Minibinder design against an Armatimonas GNAT superfamily N-acetyltransferase

A tyrosine on one of the target's helices marks this site, with a glutamate a turn away and a loop of mostly nonpolar residues nearby. The target is a GNAT superfamily N-acetyltransferase from Armatimonas, and the binder is a helical minibinder of 93 residues. Every structure and every effect on binding described here is computed, and none has been measured.

Target sequence: MMTFTISTDRARLDFAVIYAYLTQESYWAQGISEELQRRAIENSVCFGVYADGTGEQVGFARLITDHATFAYLCDVFILPAFQGRGLGKQLMSEIEAYLLPLGCRRWGLVTKDAHTLYEKFGFEVELTGRWMTRKFSDIYTR

Starting binder sequence: GEERARRLLQPKPMLEVFKRLFPRVLREHDPRGEISKKDKRALFWFVYIAFRRLLRGLPVEGMTAPALSERLVRMGRAMARTIAREFLELLRQ

The predicted pose of the binder on its target:
């Protein structure tokens, strides 16, 4: 039986896997430069998912947080060959365990098609209209 | 020389080499085109992380860029059959 470890140890991150997957498969990170992606990782709490037998990174998540009041979850993925094994839920359990002791009043994320997963961890669609954004849609394609 | 060889191991050049290699791996293992689009996508990333693992351990000292390129081609061919077999076994689970 294949087993996995989830870790925030930055030294274990495989940038090439993270960058390749996000730029090739995500709808949100296409066109980001290597320099900008490294800066995002350096200034975030990053979770790696690792196959124990090989040590290979097979998943990722990133938290933007002040460790006190707010946390934004983004760039969540499990490589397709490893999907369907409950790793997304396992990763979210580790993220929850990390965040709960911090006492952040609000956790946020944006998702296109994973609402069912995040709802299991208490996330709700924001309907008050108080959340405002400003988006620079072409910033990576210049 | 050696500095130019190291640049080939950067994320973008490495992914581009793999993207050229992968169709060959797929044709060798699935000549009838029977693997689904979903499984091809999963196979792509499964082979890519194995390819990445092999490249991280590759010594580049004293190696020219052409020599590294030839070695990468040989490594890709050598691992195609093994990795495809491992992936098919993963699918059966």
């Amino acid at each position: 039986m294949m087993t996995f470890t989830i870790s925030t140890d930055r030294a274990r991150l495989d940038f090439a896997v993270i960058y390749a997957y996000l730029t090739q498969e995500s709808y949100w990170a296409q066109g980001i430069s290597e320099e900008l992606q490294r800066r995002a990782i350096e200034n975030s709490v990053c979770f790696g998912v690792y196959a124990d037998g090989t040590g290979e990174q097979v998943g990722f998540a990133r938290l933007i947080t002040d460790h006190a009041t707010f946390a934004y979850l983004c760039d969540v993925f499990i490589l397709p060959a490893f999907q369907g094994r409950g790793l997304g839920k396992q990763l979210m359990s580790e993220i929850e365990a990390y965040l709960l002791p911090l006492g952040c009043r609000r956790w946020g994320l944006v998702t296109k098609d994973a609402h069912t997963l995040y709802e299991k961890f208490g996330f709700e669609v924001e309907l008050t209209g108080r959340w405002m954004t400003r988006k620079f849609s072409d910033i990576y394609t210049r | 020389g050696e500095e130019r060889a190291r640049r080939l191991l950067q994320p973008k050049p490495m992914l581009e080499v793999f993207k050229r290699l992968f169709p060959r791996v797929l044709r060798e293992h699935d000549p009838r085109g029977e693997i689904s689009k979903k499984d091809k996508r999963a196979l792509f990333w499964f082979v890519y992380i194995a390819f990445r693992r092999l490249l991280r351990g590759l010594p580049v000292e004293g190696m020219t860029a052409p020599a590294l390129s030839e070695r990468l081609v040989r490594m890709g061919r050598a691992m195609a059959r093994t990795i495809a077999r491992e992936f098919l076994e993963l699918l059966r689970q």

In the starting model, binder helix 3 lays Trp45 against the target's Tyr21 and its neighbors, sets Ile49 among nonpolar side chains, and pairs arginines with the target's Asp14, Glu25 and Glu56. Binder helix 2 adds contacts around the target's Gln24 and Glu34. Each round makes a change to the current lead, the best design so far, and is judged against it.

Round 1. K12R ranks lower than the starting design. Lys12, in binder helix 2, makes a backbone hydrogen bond to the target's Glu34, and with arginine there the binder cannot be placed reliably. Arginine keeps the charge and could offer the same backbone bond, so that contact does not explain the drop.

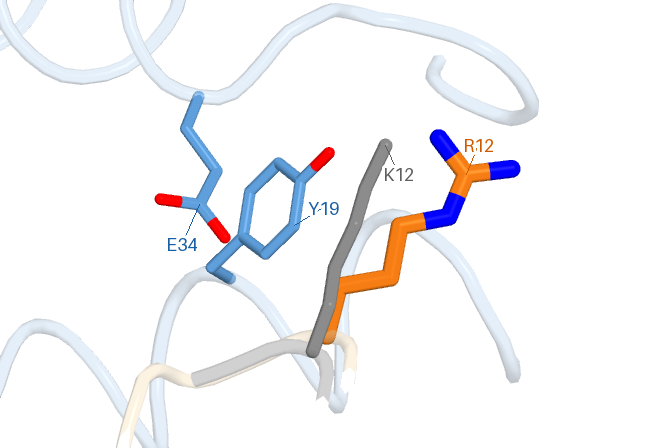
The K12R change, with the old side chain in gray, the new one in orange, and the target's Tyr19 and Glu34 in blue. Only one of the repeated predictions is pictured each time, with dashes for its possible hydrogen bonds; the text goes by what most predictions agree on, which may be fewer bonds.

Round 2. With W45R, the design ranks lower. The binder's Trp45 rests against the target's Ala20, Tyr21, Gln24, Glu25, Leu79 and Pro80, and hydrogen-bonds to Glu25. The arginine variant has no dependable docked arrangement. A flexible, charged chain is probably a poor substitute for a ring that supplies both a broad nonpolar face and a hydrogen bond donor.

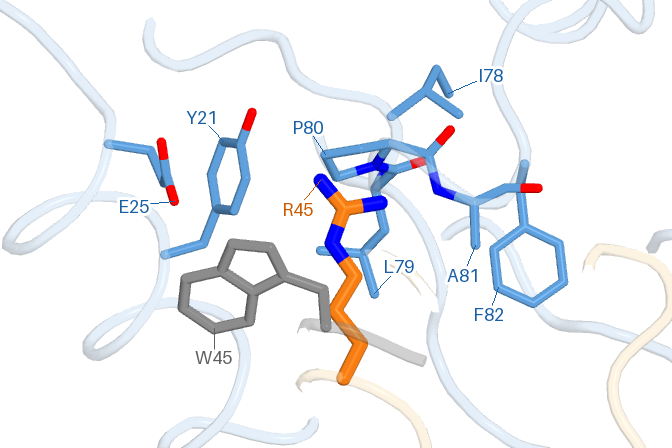
W45R, with the variant laid onto the earlier design's pose, among target residues including Tyr21, Glu25, Leu79 and Pro80.

Round 3. R53L ranks lower. Arg53, in binder helix 3, lies against the target's Glu56 and forms a salt bridge with it. With leucine, the binder's position becomes uncertain, plausibly because a hydrocarbon side chain offers this acidic spot no polar partner.

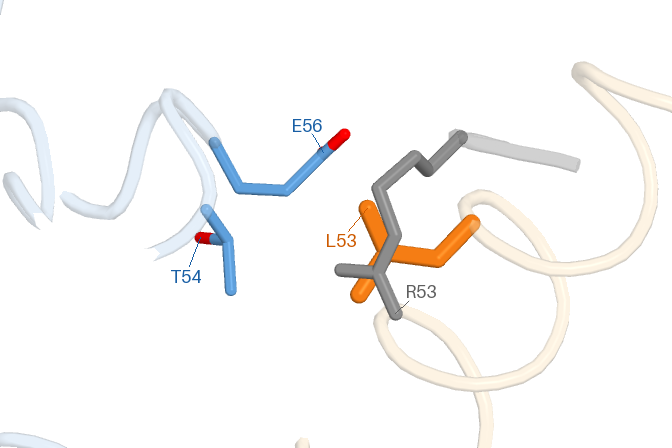
R53L beside the target's Thr54 and Glu56.

Round 4. R52N ranks higher and becomes the current lead. Arg52, in binder helix 3, forms a salt bridge with the target's Asp14 and touches its Ala16, whereas asparagine simply hydrogen-bonds to Asp14. The binder's Tyr48 also loses contact with the target's Val17. Since the binder's Arg56 already pairs with Asp14, a short neutral donor may fit better than another long cation.

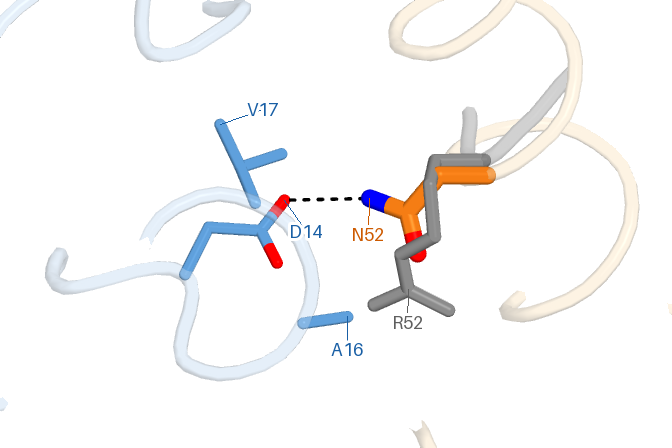
R52N with the target's Asp14, Ala16 and Val17.

Round 5. R41Q ranks lower than the current lead. Arg41, in binder helix 3, hydrogen-bonds to the target's Tyr21, forms a salt bridge with its Glu25 and leans on its Pro80. Glutamine still reaches Pro80 and hydrogen-bonds to Glu25, but gives up the charge pairing and the bond to the tyrosine. Those losses are the likely cost.

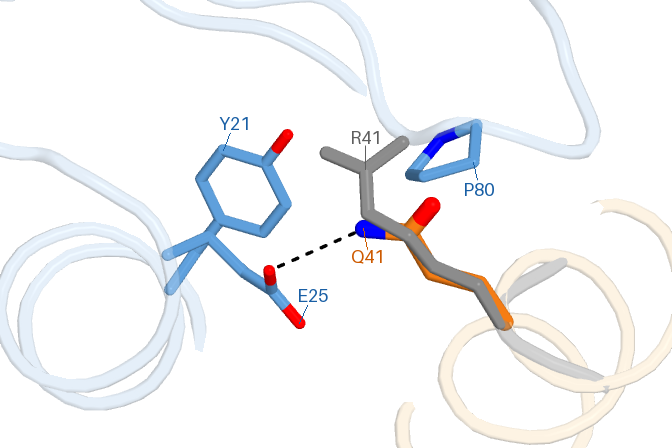
R41Q near the target's Tyr21, Glu25 and Pro80.

Round 6. The A42L variant ranks lower. Ala42, in binder helix 3, sits against Pro80 and Ala81 of the target loop, and leucine leaves the complex without a trustworthy model. Its branched, nonpolar bulk may be awkward to fit so close to the loop.

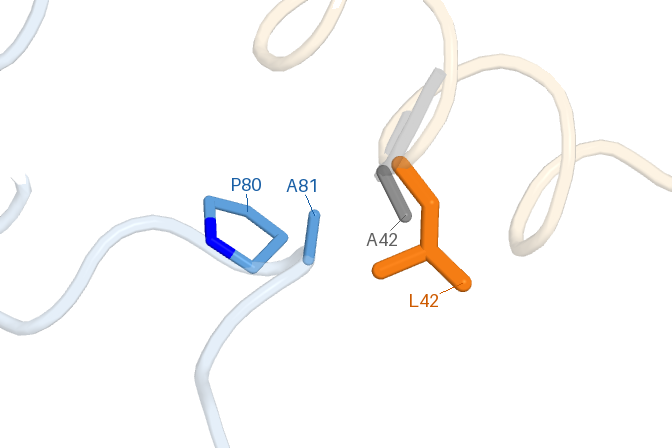
A42L next to the target's Pro80 and Ala81.

Round 7. R20E ranks far higher and joins R52N in the current lead. Neither arginine nor glutamate at this position in binder helix 2 keeps a steady contact with the target. Elsewhere, the binder's Lys12 gains contact with the target's Tyr19, and the binder's Met63 with the target's Thr54 and Glu56. Binder residues Leu15, Phe46 and Ile49 lose contact with the target's Gln24, Ala81 and Glu56, respectively. Reversing a charge may ease repulsion within this very basic binder and shift how it sits, but no direct contact accounts for the gain.

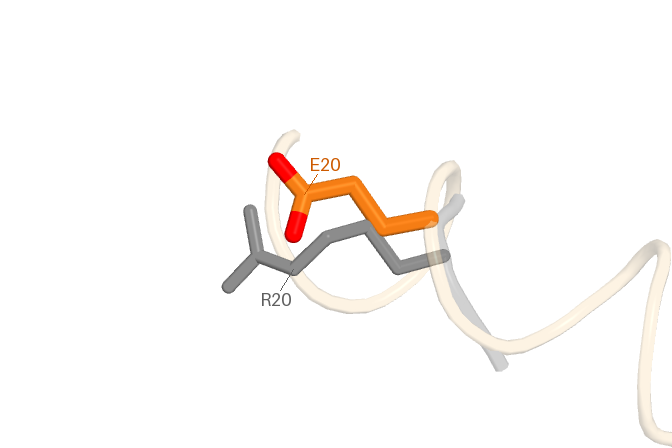
R20E, with no target residue close enough to be drawn.

Round 8. A67Y ranks about level with the current lead and is not kept. Alanine and tyrosine at this binder loop position both touch the target's Ala81 and share a backbone-to-backbone hydrogen bond with it. The interaction appears to rest on the main chain, with little added by a ring.

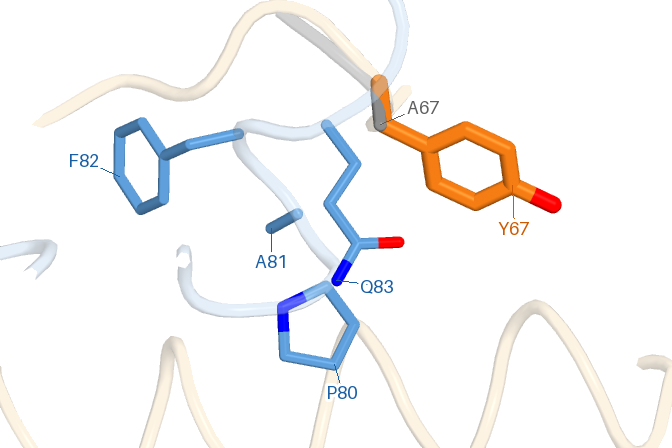
A67Y alongside the target's Pro80, Ala81, Phe82 and Gln83.

Round 9. With R56M, the design ranks lower. Arg56, in binder helix 3, forms a salt bridge with the target's Asp14, while methionine finds no lasting contact. The lost pairing may contribute, as may placing a nonpolar side chain beside a charged patch.

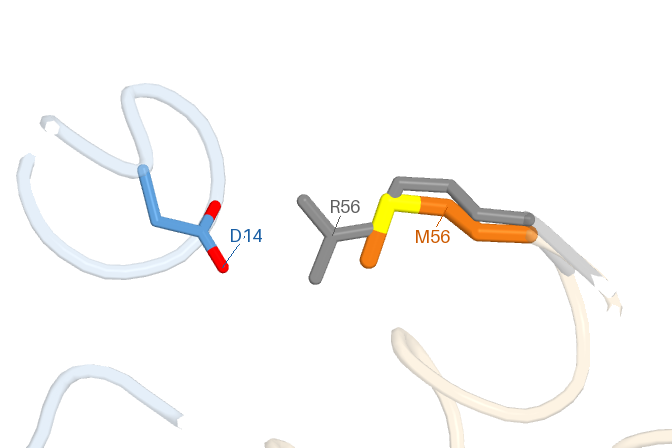
R56M and the target's Asp14.

Round 10. R53H ranks lower. In the current lead, the binder's Arg53 lies against the target's Thr54 and hydrogen-bonds to its backbone. Histidine keeps the contact but loses the bond, probably for lack of reach. Binder residues Ile49 and Pro66 pick up the target's Glu56 and Met2, while binder residues Pro11 and Ala65 leave the target's Tyr19 and Phe82.

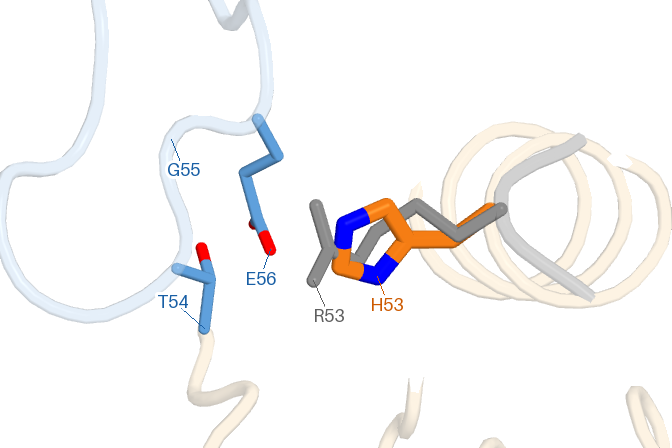
R53H with the target's Thr54, Gly55 and Glu56.

Round 11. G76A ranks far lower. Neither residue at this position in binder helix 4 steadily touches the target, yet the interface shifts. The binder's Pro11 and Lys12 leave the target's Tyr19, and the binder's Arg53 loses its bond to the target's Thr54. Binder residues Leu15, Arg41 and Phe46 regain packing against the target's Gln24, Glu25 and Ala81, respectively. One possibility is that the added methyl group disturbs how the binder's own helices fit together.

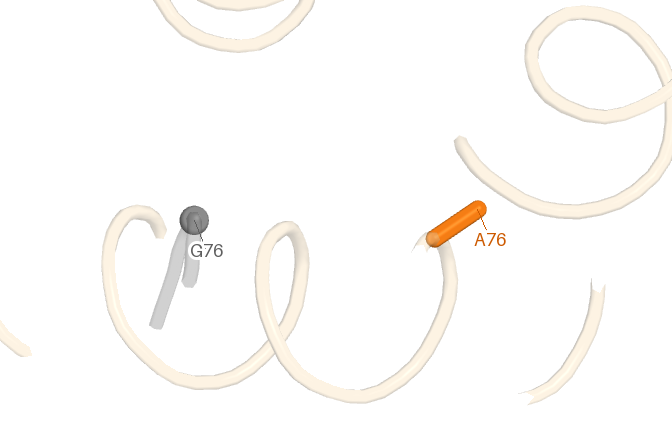
G76A, with the old binder laid onto the new pose and no target residue near enough to be drawn.

Round 12. A42N leaves the ranking essentially unchanged, and alanine stays. Asparagine touches the target's Pro80 and Ala81 as alanine does, and the binder's Tyr48 gains contact with the target's Ala16. The position thus accepts some extra size, which suggests that leucine's difficulty lies in its particular shape or chemistry.

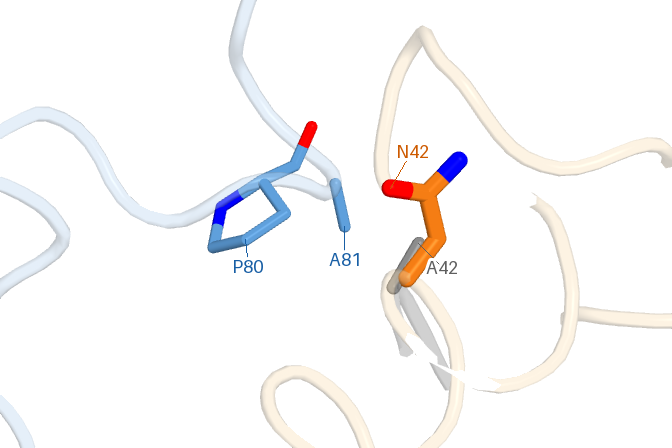
A42N beside the target's Pro80 and Ala81.

Round 13. The K19F variant ranks far lower. Lys19, in binder helix 2, runs against the target's Gln24 and hydrogen-bonds to it. With phenylalanine, no reliable placement emerges. A rigid ring with no donor group seems ill suited to this polar amide.

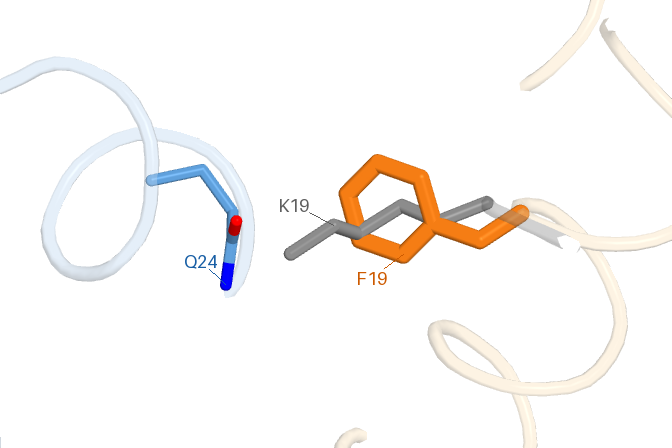
K19F near the target's Gln24.

Round 14. R56H ranks about the same as the current lead, which keeps its arginine. Histidine loses the salt bridge to the target's Asp14 and forms no steady contact in its place. Methionine loses the same bridge and fares worse, so the bridge alone cannot explain round 9. Polarity may matter more here than the pairing itself.

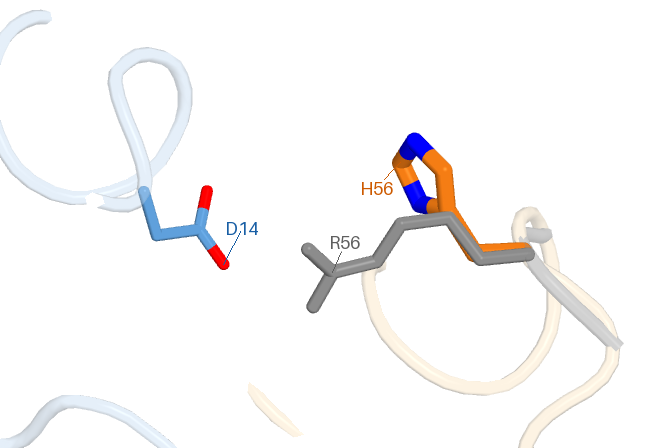
R56H and the target's Asp14.

Round 15. I49H ranks far lower. Ile49, in binder helix 3, nestles against the target's Val17, Leu79 and Phe82. Histidine keeps Val17 but trades the others for the target's Glu56 and Gln57, hydrogen-bonding to the Gln57 backbone. Among other shifts, the binder's Trp45 also loses the target's Leu79. The new bond apparently cannot make up for leaving the hydrophobic patch poorly covered.

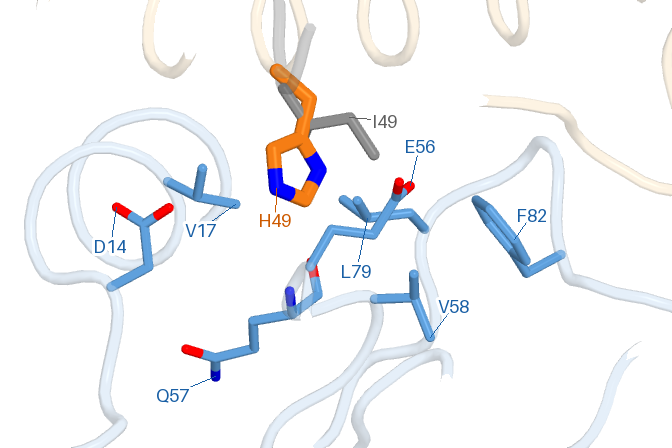
I49H among target residues including Val17, Glu56, Gln57, Leu79 and Phe82.

Round 16. With K12A, the design ranks far lower. Like lysine, alanine touches the target's Tyr19 and Glu34 and makes the backbone hydrogen bond to Glu34. Binder residues Ile49 and Pro66 gain the target's Glu56 and Met2, and the binder's Ala65 loses the target's Ala81. These contacts do not explain so large a fall. Charge near Glu34 may help, but arginine also ranks lower, so charge alone seems insufficient.

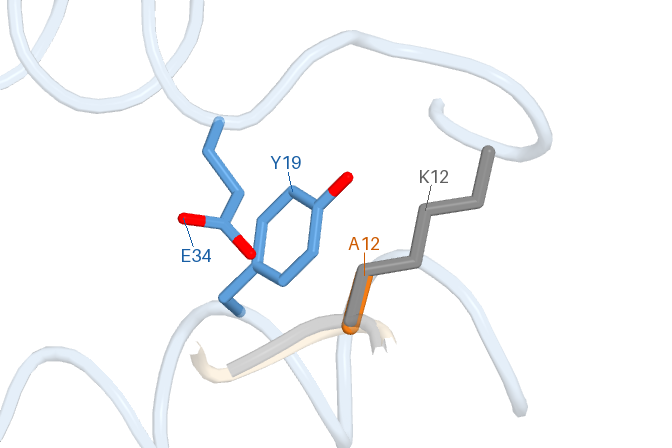
K12A with the target's Tyr19 and Glu34.

Round 17. T64I ranks roughly even with the current lead and is set aside. Either residue in this binder loop touches the target's Met2. Binder residues Leu15 and Pro66 gain the target's Gln24 and Met2, while the binder's Pro11 loses the target's Tyr19. Threonine and isoleucine are both beta-branched and may offer the methionine a similar surface.

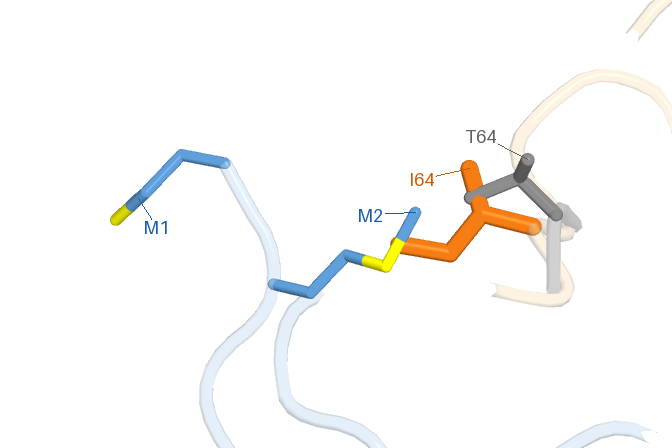
T64I beside the target's Met1 and Met2.

Round 18. P13S ranks higher and is carried into the current lead. Pro13, in binder helix 2, only grazes the target's Glu34, and serine has no steady target contact. The binder's Lys12 also loses the target's Tyr19. With no contact gained, the benefit may come from within the binder, perhaps from freeing the backbone of proline's constraint.

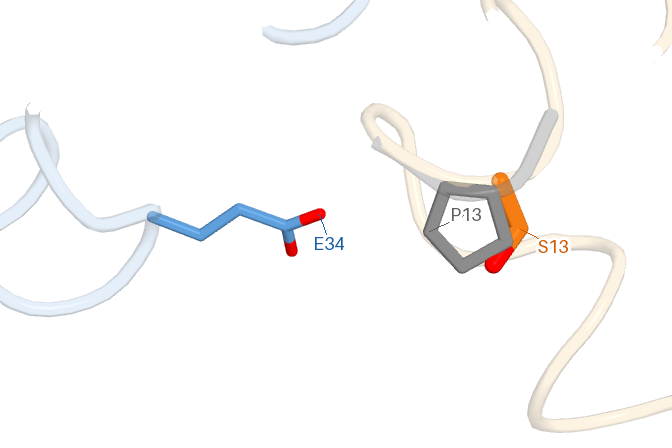
P13S near the target's Glu34.

Round 19. R53H, now made on the design carrying Ser13, ranks lower. The binder's Arg53 hydrogen-bonds to the backbone of the target's Thr54, which histidine merely brushes. In the binder loop, Ala65 loses the target's Ala81 and Phe82, Leu68 loses the target's Ala81, and Pro66 gains the target's Met2. As in round 10, the shorter side chain seems unable to supply the bond.

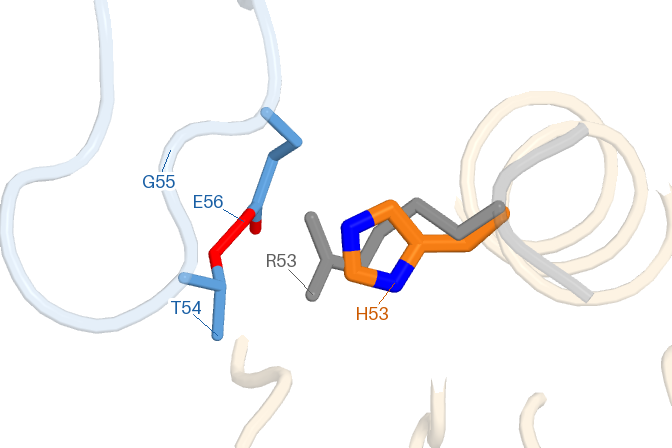
R53H alongside the target's Thr54, Gly55 and Glu56.

The best design overall is the one from round 18, which carries P13S, R20E and R52N. It ranks far higher than the starting design, and its interface is predicted with confidence.

Final binder sequence: GEERARRLLQPKSMLEVFKELFPRVLREHDPRGEISKKDKRALFWFVYIAFNRLLRGLPVEGMTAPALSERLVRMGRAMARTIAREFLELLRQ

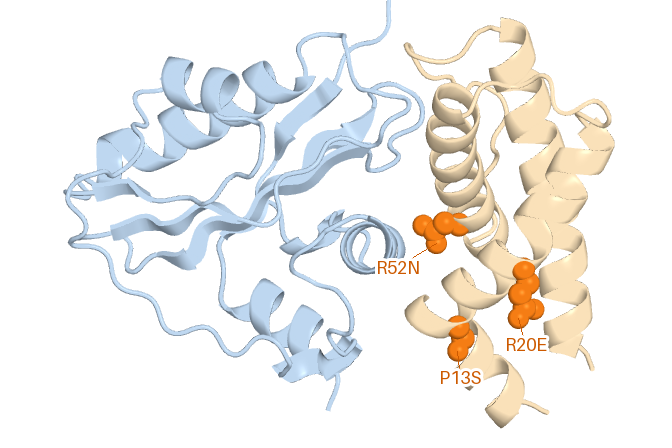
The whole final complex, with the target in pale blue, the binder in pale orange and the side chains that differ from the start as orange spheres.

For this target, the predictions favor a helix with a nonpolar center and polar edges. At the center, the binder's Trp45 spans the target's Tyr21 helix and Leu79 loop, and the binder's Ile49 covers the target's Val17, Leu79 and Phe82. Around them, the preferred binder residues are Arg41 for the target's Tyr21 and Glu25, Asn52 for its Asp14, Arg53 for its Thr54 backbone, Lys19 for its Gln24 and Lys12 near its Glu34. The binder loop from Met63 to Leu68 extends the interface, partly through backbone hydrogen bonds, and tolerates isoleucine at 64 or tyrosine at 67. Binder position 42 accepts alanine or asparagine, and position 56 arginine or histidine.

The predictions disfavor the charged or polar replacements tried at binder positions 45 and 49, the nonpolar ones at 19, 42, 53 and 56, shorter polar substitutes for Arg41 and Arg53, and either arginine or alanine in place of Lys12. They also reward attention to binder positions with no steady target contact, favoring serine at 13, glutamate at 20 and glycine at 76.